# An antibody Fv against the periplasmic adaptor subunit of an RND efflux transporter

The starting design is an antibody Fv of 227 residues, and the prediction finds no reliable way to seat it on its target, the periplasmic adaptor subunit of an RND efflux transporter from an unclassified Raoultella. All structures and effects on binding described here are computed predictions, not laboratory measurements.

The target sequence, which may be a single domain: MSDSIVLTGQIHARREVNLAFQLAGKIVAGPAEVGDEIKVGQIVARLENTTELNTCDAAQADLAAARAVLTQAQTNERRLAVLAKERAVSYMDYEDVERQMKTAREQVRAAGVPLGSAEAQLGYTVLRATADSVVVAKHAEVGEVVATGSQVITLAQHGGLDAYFDAPARLP

The starting design: VH: QVQLVQSGAEVKKPGSSVKVSCKASGYTFTDLNINWVRQAPGQGLEWMGEIDPEDGGTYYNEKFKAKATITADKSTSTAYMELSSLRSEDTAVYYCARPDETNLFVLEYWGQGTTVTVSS VL: DIQMTQSPSSLSASVGDRVTITCRASQDIDDELNWYQQKPGKAPKLLIYYTDRLQSGVPSRFSGSGSGTDFTFTISSLQPEDIATYFCQQDDRFPYTFGGGTKVEIK

Predicted starting complex, target first:
Amino acid sequence: MSDSIVLTGQIHARREVNLAFQLAGKIVAGPAEVGDEIKVGQIVARLENTTELNTCDAAQADLAAARAVLTQAQTNERRLAVLAKERAVSYMDYEDVERQMKTAREQVRAAGVPLGSAEAQLGYTVLRATADSVVVAKHAEVGEVVATGSQVITLAQHGGLDAYFDAPARLP
Amino acid sequence: QVQLVQSGAEVKKPGSSVKVSCKASGYTFTDLNINWVRQAPGQGLEWMGEIDPEDGGTYYNEKFKAKATITADKSTSTAYMELSSLRSEDTAVYYCARPDETNLFVLEYWGQGTTVTVSS
Amino acid sequence: DIQMTQSPSSLSASVGDRVTITCRASQDIDDELNWYQQKPGKAPKLLIYYTDRLQSGVPSRFSGSGSGTDFTFTISSLQPEDIATYFCQQDDRFPYTFGGGTKVEIK
Repeated sequence: MSDSIVLTGQIHARREVNLAFQLAGKIVAGPAEVGDEIKVGQIVARLENTTELNTCDAAQADLAAARAVLTQAQTNERRLAVLAKERAVSYMDYEDVERQMKTAREQVRAAGVPLGSAEAQLGYTVLRATADSVVVAKHAEVGEVVATGSQVITLAQHGGLDAYFDAPARLP
Repeated sequence: QVQLVQSGAEVKKPGSSVKVSCKASGYTFTDLNINWVRQAPGQGLEWMGEIDPEDGGTYYNEKFKAKATITADKSTSTAYMELSSLRSEDTAVYYCARPDETNLFVLEYWGQGTTVTVSS
Repeated sequence: DIQMTQSPSSLSASVGDRVTITCRASQDIDDELNWYQQKPGKAPKLLIYYTDRLQSGVPSRFSGSGSGTDFTFTISSLQPEDIATYFCQQDDRFPYTFGGGTKVEIK
């Protein structure tokens, strides 16, 4: 048995950032390899996203349907607004189409909420770097199912580097 | 990504006409109305009218109904506004604009504006 | 048509000041009120929609409030890049109408 002591150390950026998905899922691309240079906005890992894409497509179809109803109601309201100014139609007739237009308007706004949610969920299937950085650790692999918040990759952001050393039990 | 690119500045004599173009890109042209807004020198904004590019339906501010004719060409994704019988008070910057996809009444995307100068 | 009355027509303030612009509609427009910024020589830019909803990419120092006929636009801490003319616009009913604008300058 040797009496020598071996120290090992790692160089870490002053700002290390651990990236994790906000969704659980299966990794289908990435993570980037240790030592890779990463630019801001670069995708470093991806989850399988078929469900999220389908939800976006469904929400987009619902928005398109609501928009079509609004377009028809808007056309009717505009026609009657002009005629009501000229007293060629009753205010009751105008008020009916105005109410229909405003109802359709709210339905378009309501359809925008699920679309916004679906787009956010789809965005969560992609990990992006928030700054130019270097990969210092990789915690997951393609094909692995990860939980929400599980670390996937550690990036060292530009700005400074720190040295870290593991101390053996025999050190003073 | 959504862009509206307008034709260049025009100098016109009184009594003539001008046709301003607005080329749309980055979205499906027929999905959303193109709006036209006028700004006289040193003045505020005035909504002039709009067109539904799907069917060519137009809606005008009554103030501009006799002055302006709004059209669209689906095949080139371009909207047009023609101003007739130009007078010096028609000197202004003319903008095209498109609404937001979710809120169809706010004007989210604007062209760069086309300056029309009417002088003798 | 719905008339939109904006005040003041112009104002001068120092960097860091709180700036308040008001907009009054000639009839009840619920919350259907938008705010645009126009810098010299540029097209208008949407800042706020539906009275108080901030458009994507717009700094949080901009805000809006109000309902019915009386609306307020606020810059919490004026920055040099906020030199512009600001317009309200109602979209409650056809035809759309704008306020007369408020020119904001730095002292």

Residues are numbered sequentially along each chain, not by an antibody scheme. Each round modifies the best design so far and is compared with it.

## The light-chain loops and CDR-H3

In round 1, the light-chain F94Y substitution in CDR-L3 leaves predicted affinity about the same. Tyrosine adds a hydroxyl to the ring and is modelled hydrogen-bonding to target Q74, but the starting design offers no dependable contacts for comparison. The phenylalanine stays.

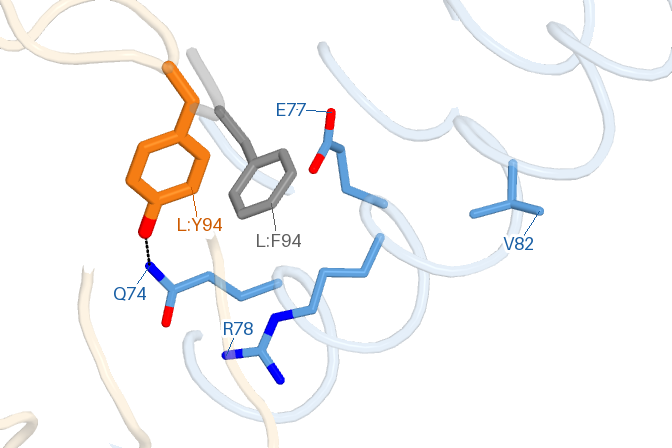
Light-chain F94Y with target Q74, E77, R78 and V82, showing the old side chain in gray, the new one in orange and target residues in blue. Throughout, dashed lines are the polar contacts of just the one model drawn; the text follows the consensus of the predictions, so the two can differ.

When round 2 combines heavy-chain E101D in CDR-H3 with light-chain D30E in CDR-L1, predicted binding gets better. The Fv now takes a defined position, in which heavy-chain D101 makes a backbone hydrogen bond with target R67 and light-chain E30 grazes target K102. Both substitutions alter reach while keeping a negative charge, and neither can be credited alone. Both are carried forward.

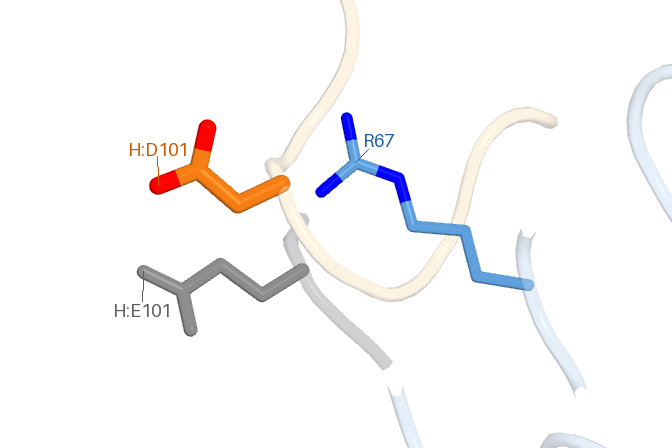
Heavy-chain E101D with target R67.

Carrying heavy-chain N103D in CDR-H3, the round 3 design is improved in predicted binding. The asparagine has no lasting contact with the target, whereas the aspartate forms salt bridges with target R105 and R109 and rests against the latter. Next door, heavy-chain T102 gains a hydrogen bond between its backbone and that of target R109, along with packing against target G112. Packing is lost between heavy-chain F105 and target L70, and between light-chain E32 and target R105. Since asparagine and aspartate are nearly the same size, the benefit probably comes from placing a negative charge beside the arginines. The substitution is kept.

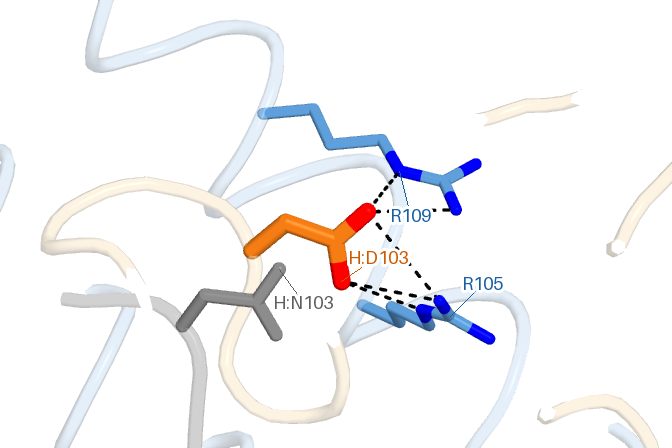
Heavy-chain N103D with target R105 and R109.

## CDR-H2 and the neighbouring loops

Once round 4 introduces heavy-chain E50I, D52I and Y59N, all in CDR-H2, the Fv is predicted to bind far more loosely. Beforehand, heavy-chain E50 hydrogen-bonds to target Q74 and forms a salt bridge with target R78, while heavy-chain D52 brushes target T71. Heavy-chain Y59 hydrogen-bonds to target T75 and lies against target R78. With the acids made hydrophobic and the ring removed, the Fv can no longer be placed reliably. The damage cannot be assigned to one substitution, and all are discarded.

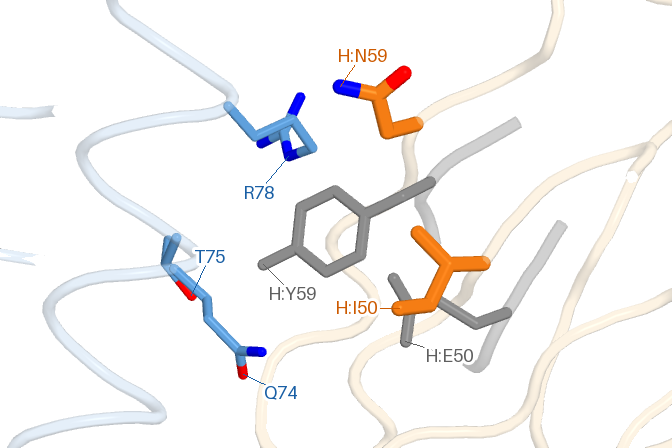
Heavy-chain Y59N and E50I with target Q74, T75 and R78.

Round 5 brings heavy-chain D52N and G57K in CDR-H2, with heavy-chain D101E in CDR-H3: predicted binding goes up. Heavy-chain N52 brushes target T71 as the aspartate does, and heavy-chain K57 just reaches target T75, where the glycine has no stable contact. The restored glutamate keeps the backbone hydrogen bond and salt bridge that the aspartate by now makes with target R67, and its longer side chain adds packing there. Elsewhere, light-chain E30 gains a salt bridge with target K102, light-chain D92 approaches the like-charged target E98, and heavy-chain D103 stops packing against target R109. The fuller contact with target R67 may help, but its share is not isolated. All three substitutions are kept.

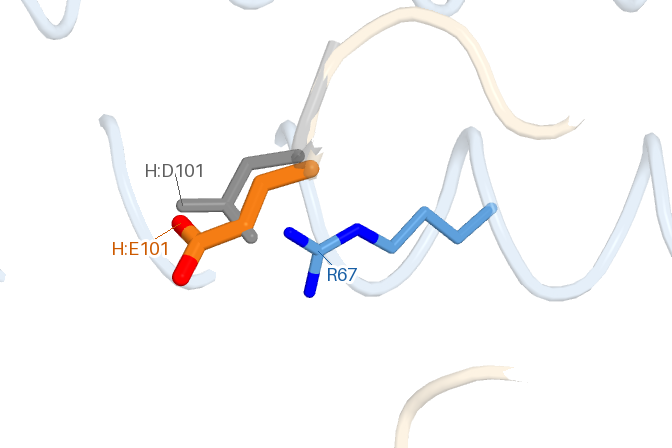
Heavy-chain D101E with target R67.

## CDR-L3 and CDR-H1

Under light-chain F94M in round 6, predicted binding is improved. Like the phenylalanine, this CDR-L3 methionine lies against target R78. Heavy-chain Y59 gains packing against target Q74, while heavy-chain E50 loses its bonds to target Q74 and R78, and heavy-chain F105 leaves target M101. A flexible nonpolar side chain may fit the arginine's aliphatic stem better than a rigid ring, although these mixed changes do not clearly explain the gain. The methionine is carried forward.

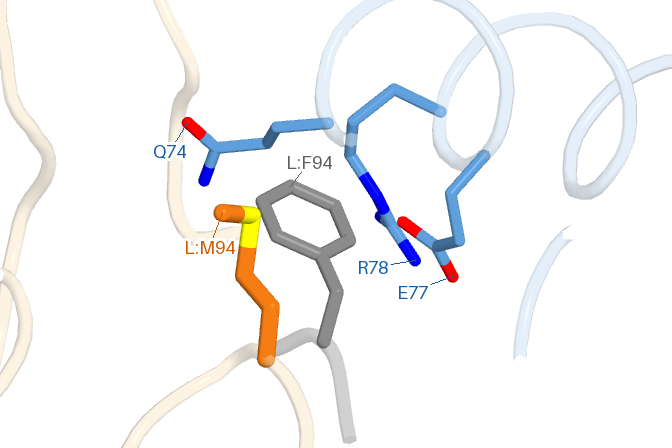
Light-chain F94M with target Q74, E77 and R78.

In round 7, heavy-chain L32N in CDR-H1 greatly decreases predicted affinity. The leucine only grazes target R67, whereas the asparagine hydrogen-bonds to it, and heavy-chain D31 adds a backbone hydrogen bond there. Target R78 also gains a salt bridge with heavy-chain E50 and a hydrogen bond with light-chain Y96. However, heavy-chain T102 loses its backbone bond to target R109, and heavy-chain Y59 comes away from target Q74. The leucine may support the shape of the nearby CDR-H3, a role that extra polar contacts would not replace. It is retained.

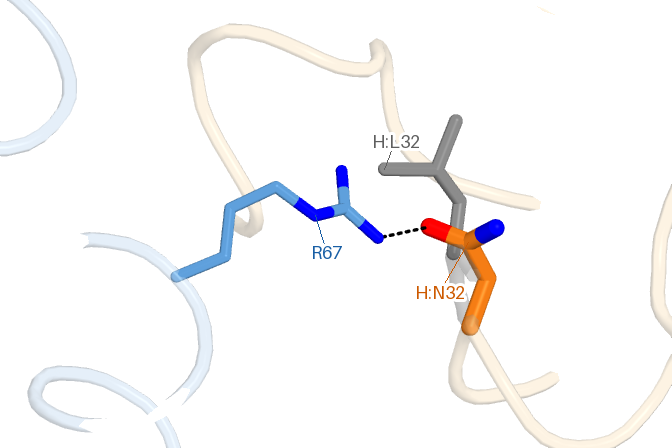
Heavy-chain L32N with target R67.

With light-chain R93Q in CDR-L3, the substitution of round 8, predicted binding gets worse. The arginine forms a salt bridge with target E98 despite lying near the positive target K102. Glutamine removes that repulsion but offers target E98 only a hydrogen bond, and heavy-chain Y59 again loses its packing against target Q74. The charge pair seems worth more than the repulsion costs, and the arginine stays.

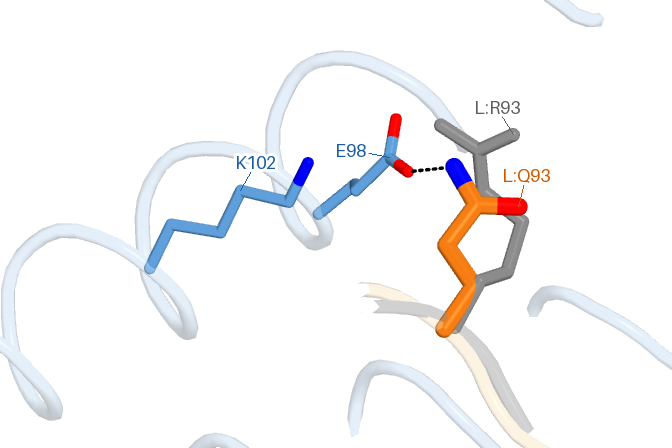
Light-chain R93Q with target E98 and K102.

## CDR-H2 and CDR-H3 along the target helices

Carrying heavy-chain Y59V, E101D and L104I, the round 9 design is impaired in predicted binding. Heavy-chain V59 merely brushes target T71, giving up the tyrosine's contacts with target Q74, T75 and R78. Heavy-chain D101 has no steady hold on target R67, and heavy-chain I104 still meets that arginine but trades target L70 for V108. The Fv shifts, bringing heavy-chain F105 against target V108 and R109 and pairing light-chain R93 with target E77, while heavy-chain T102 loses target L63, R109 and G112. The new contacts apparently fail to compensate, though no single substitution can be blamed. None is kept.

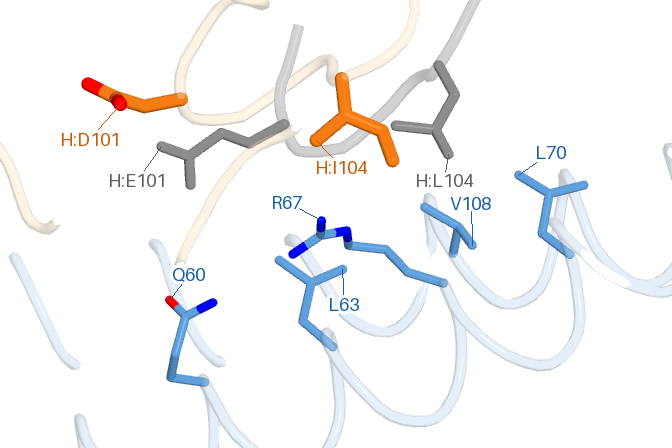
Heavy-chain L104I and E101D with target Q60, L63, R67, L70 and V108.

Once heavy-chain K57T is introduced in round 10, the Fv is predicted to bind about as before. The lysine's marginal contact with target T75 disappears and the threonine forms no lasting replacement, suggesting that this CDR-H2 side chain contributes little. The best design so far keeps its lysine.

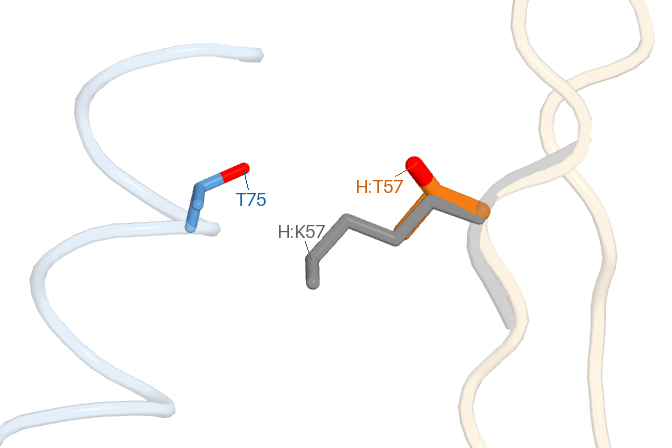
Heavy-chain K57T with target T75.

## CDR-H3 and CDR-L3

Round 11 pairs heavy-chain D103T with light-chain D92Y: predicted binding falls sharply. The heavy-chain aspartate forms salt bridges with target R105 and R109, and the light-chain aspartate with target K102. With both replaced by neutral residues, no dependable binding position emerges. Lost charge pairing is a likely cause, though the two effects cannot be separated. Both aspartates stay.

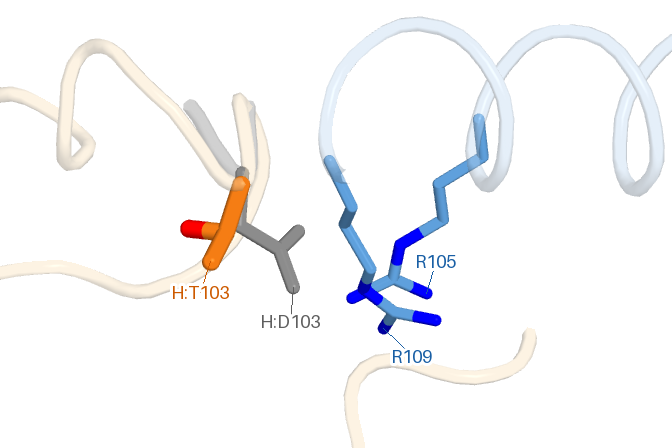
Heavy-chain D103T with target R105 and R109, the variant being laid onto the earlier design's pose.

Under heavy-chain E101Y in round 12, predicted binding is severely impaired. The tyrosine still lies against target R67 but lacks the glutamate's salt bridge and backbone hydrogen bond. Heavy-chain T102 also loses target R109 and G112, and heavy-chain Y59 loses target Q74. New salt bridges, from heavy-chain D31 to target R67 and from heavy-chain E50 to target R78, do not rescue the design. Packing alone appears insufficient to anchor this end of CDR-H3, and the glutamate is retained.

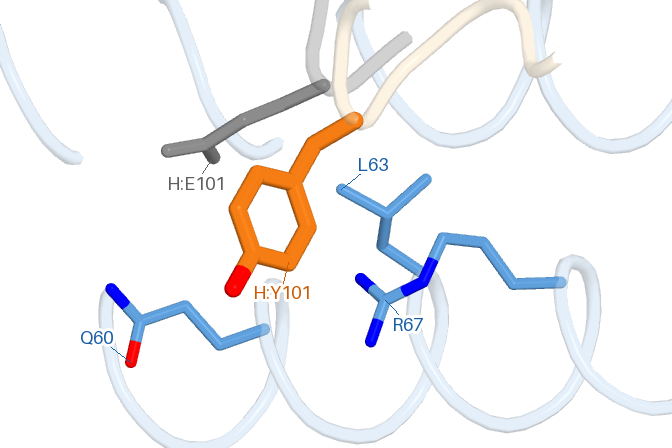
Heavy-chain E101Y with target Q60, L63 and R67.

In round 13, light-chain D91E in CDR-L3 greatly decreases predicted affinity. The aspartate holds target R105 through a salt bridge and a backbone hydrogen bond, whereas the glutamate variant cannot be docked with confidence. Because the charge is unchanged, the extra methylene probably disrupts a closely fitted geometry. The substitution is discarded.

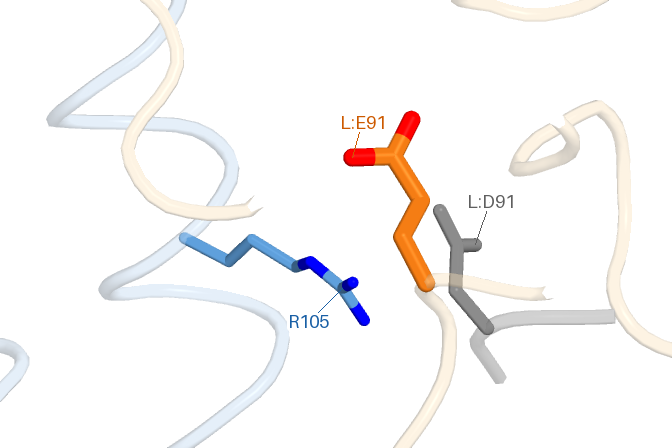
Light-chain D91E with target R105.

When round 14 combines heavy-chain L104S and F105Y with light-chain D92G, predicted binding gets far worse. Beforehand, heavy-chain L104 rests against target R67 and L70, heavy-chain F105 rests against target Q74 and R105, and light-chain D92 pairs with target K102. Afterwards, the placement of the Fv is uncertain. Reduced nonpolar packing, an added hydroxyl and a missing charge could each contribute. None of the three is kept.

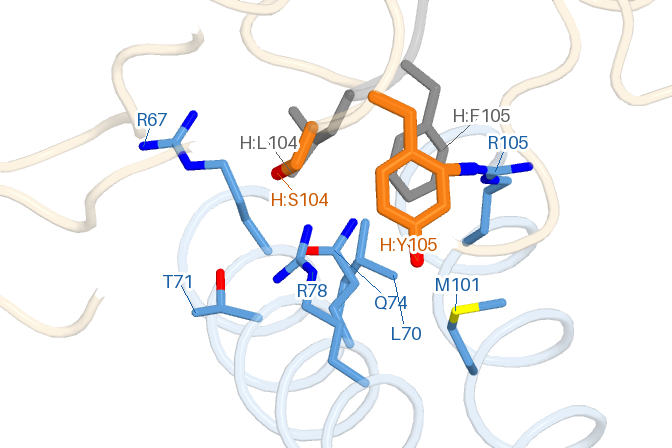
Heavy-chain F105Y and L104S with target residues including R67, L70, Q74 and R105.

## The interface as a whole

The best design overall is the one from round 6: VH: QVQLVQSGAEVKKPGSSVKVSCKASGYTFTDLNINWVRQAPGQGLEWMGEINPEDGKTYYNEKFKAKATITADKSTSTAYMELSSLRSEDTAVYYCARPDETDLFVLEYWGQGTTVTVSS VL: DIQMTQSPSSLSASVGDRVTITCRASQDIEDELNWYQQKPGKAPKLLIYYTDRLQSGVPSRFSGSGSGTDFTFTISSLQPEDIATYFCQQDDRMPYTFGGGTKVEIK

It differs from the start by heavy-chain D52N, G57K and N103D and light-chain D30E and F94M, heavy-chain position 101 having returned to glutamate. It is predicted to bind far better than the starting design, with moderate confidence in the modelled interface.

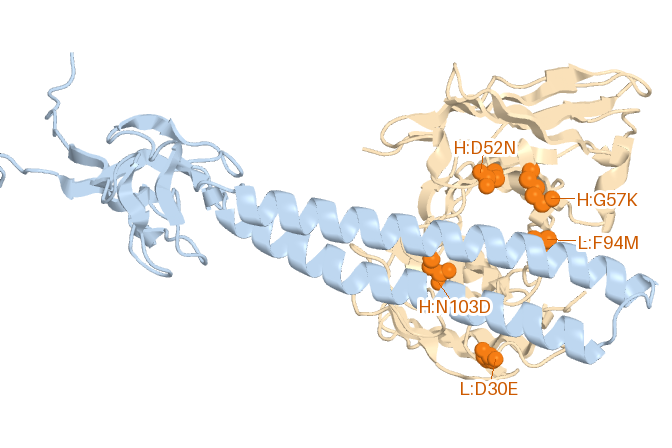
The whole final complex, with the target in pale blue, the binder in pale orange and side chains that differ from the start as orange spheres.

The target presents a helical surface rich in basic residues, and the predictions favor well-placed acids against it. Heavy-chain D103, facing target R105 and R109, has direct support from a single substitution, as do glutamate over tyrosine at heavy-chain 101, facing target R67, and aspartate over glutamate at light-chain 91, facing target R105. Light-chain E32 and D92 extend this network, though neither is tested alone. Opposite the acidic target E98, the preference reverses to the positive light-chain R93.

Around these charges, the predictions favor methionine at light-chain 94 against target R78, and leucine over asparagine at heavy-chain 32. Heavy-chain Y59, L104 and F105 supply aromatic and nonpolar packing, although they are varied only in combination, and heavy-chain T102 ties the loop's backbone to target R109. The changes to avoid are neutralizing the paired charges, lengthening light-chain D91, and giving up established packing or backbone bonds in exchange for new polar contacts.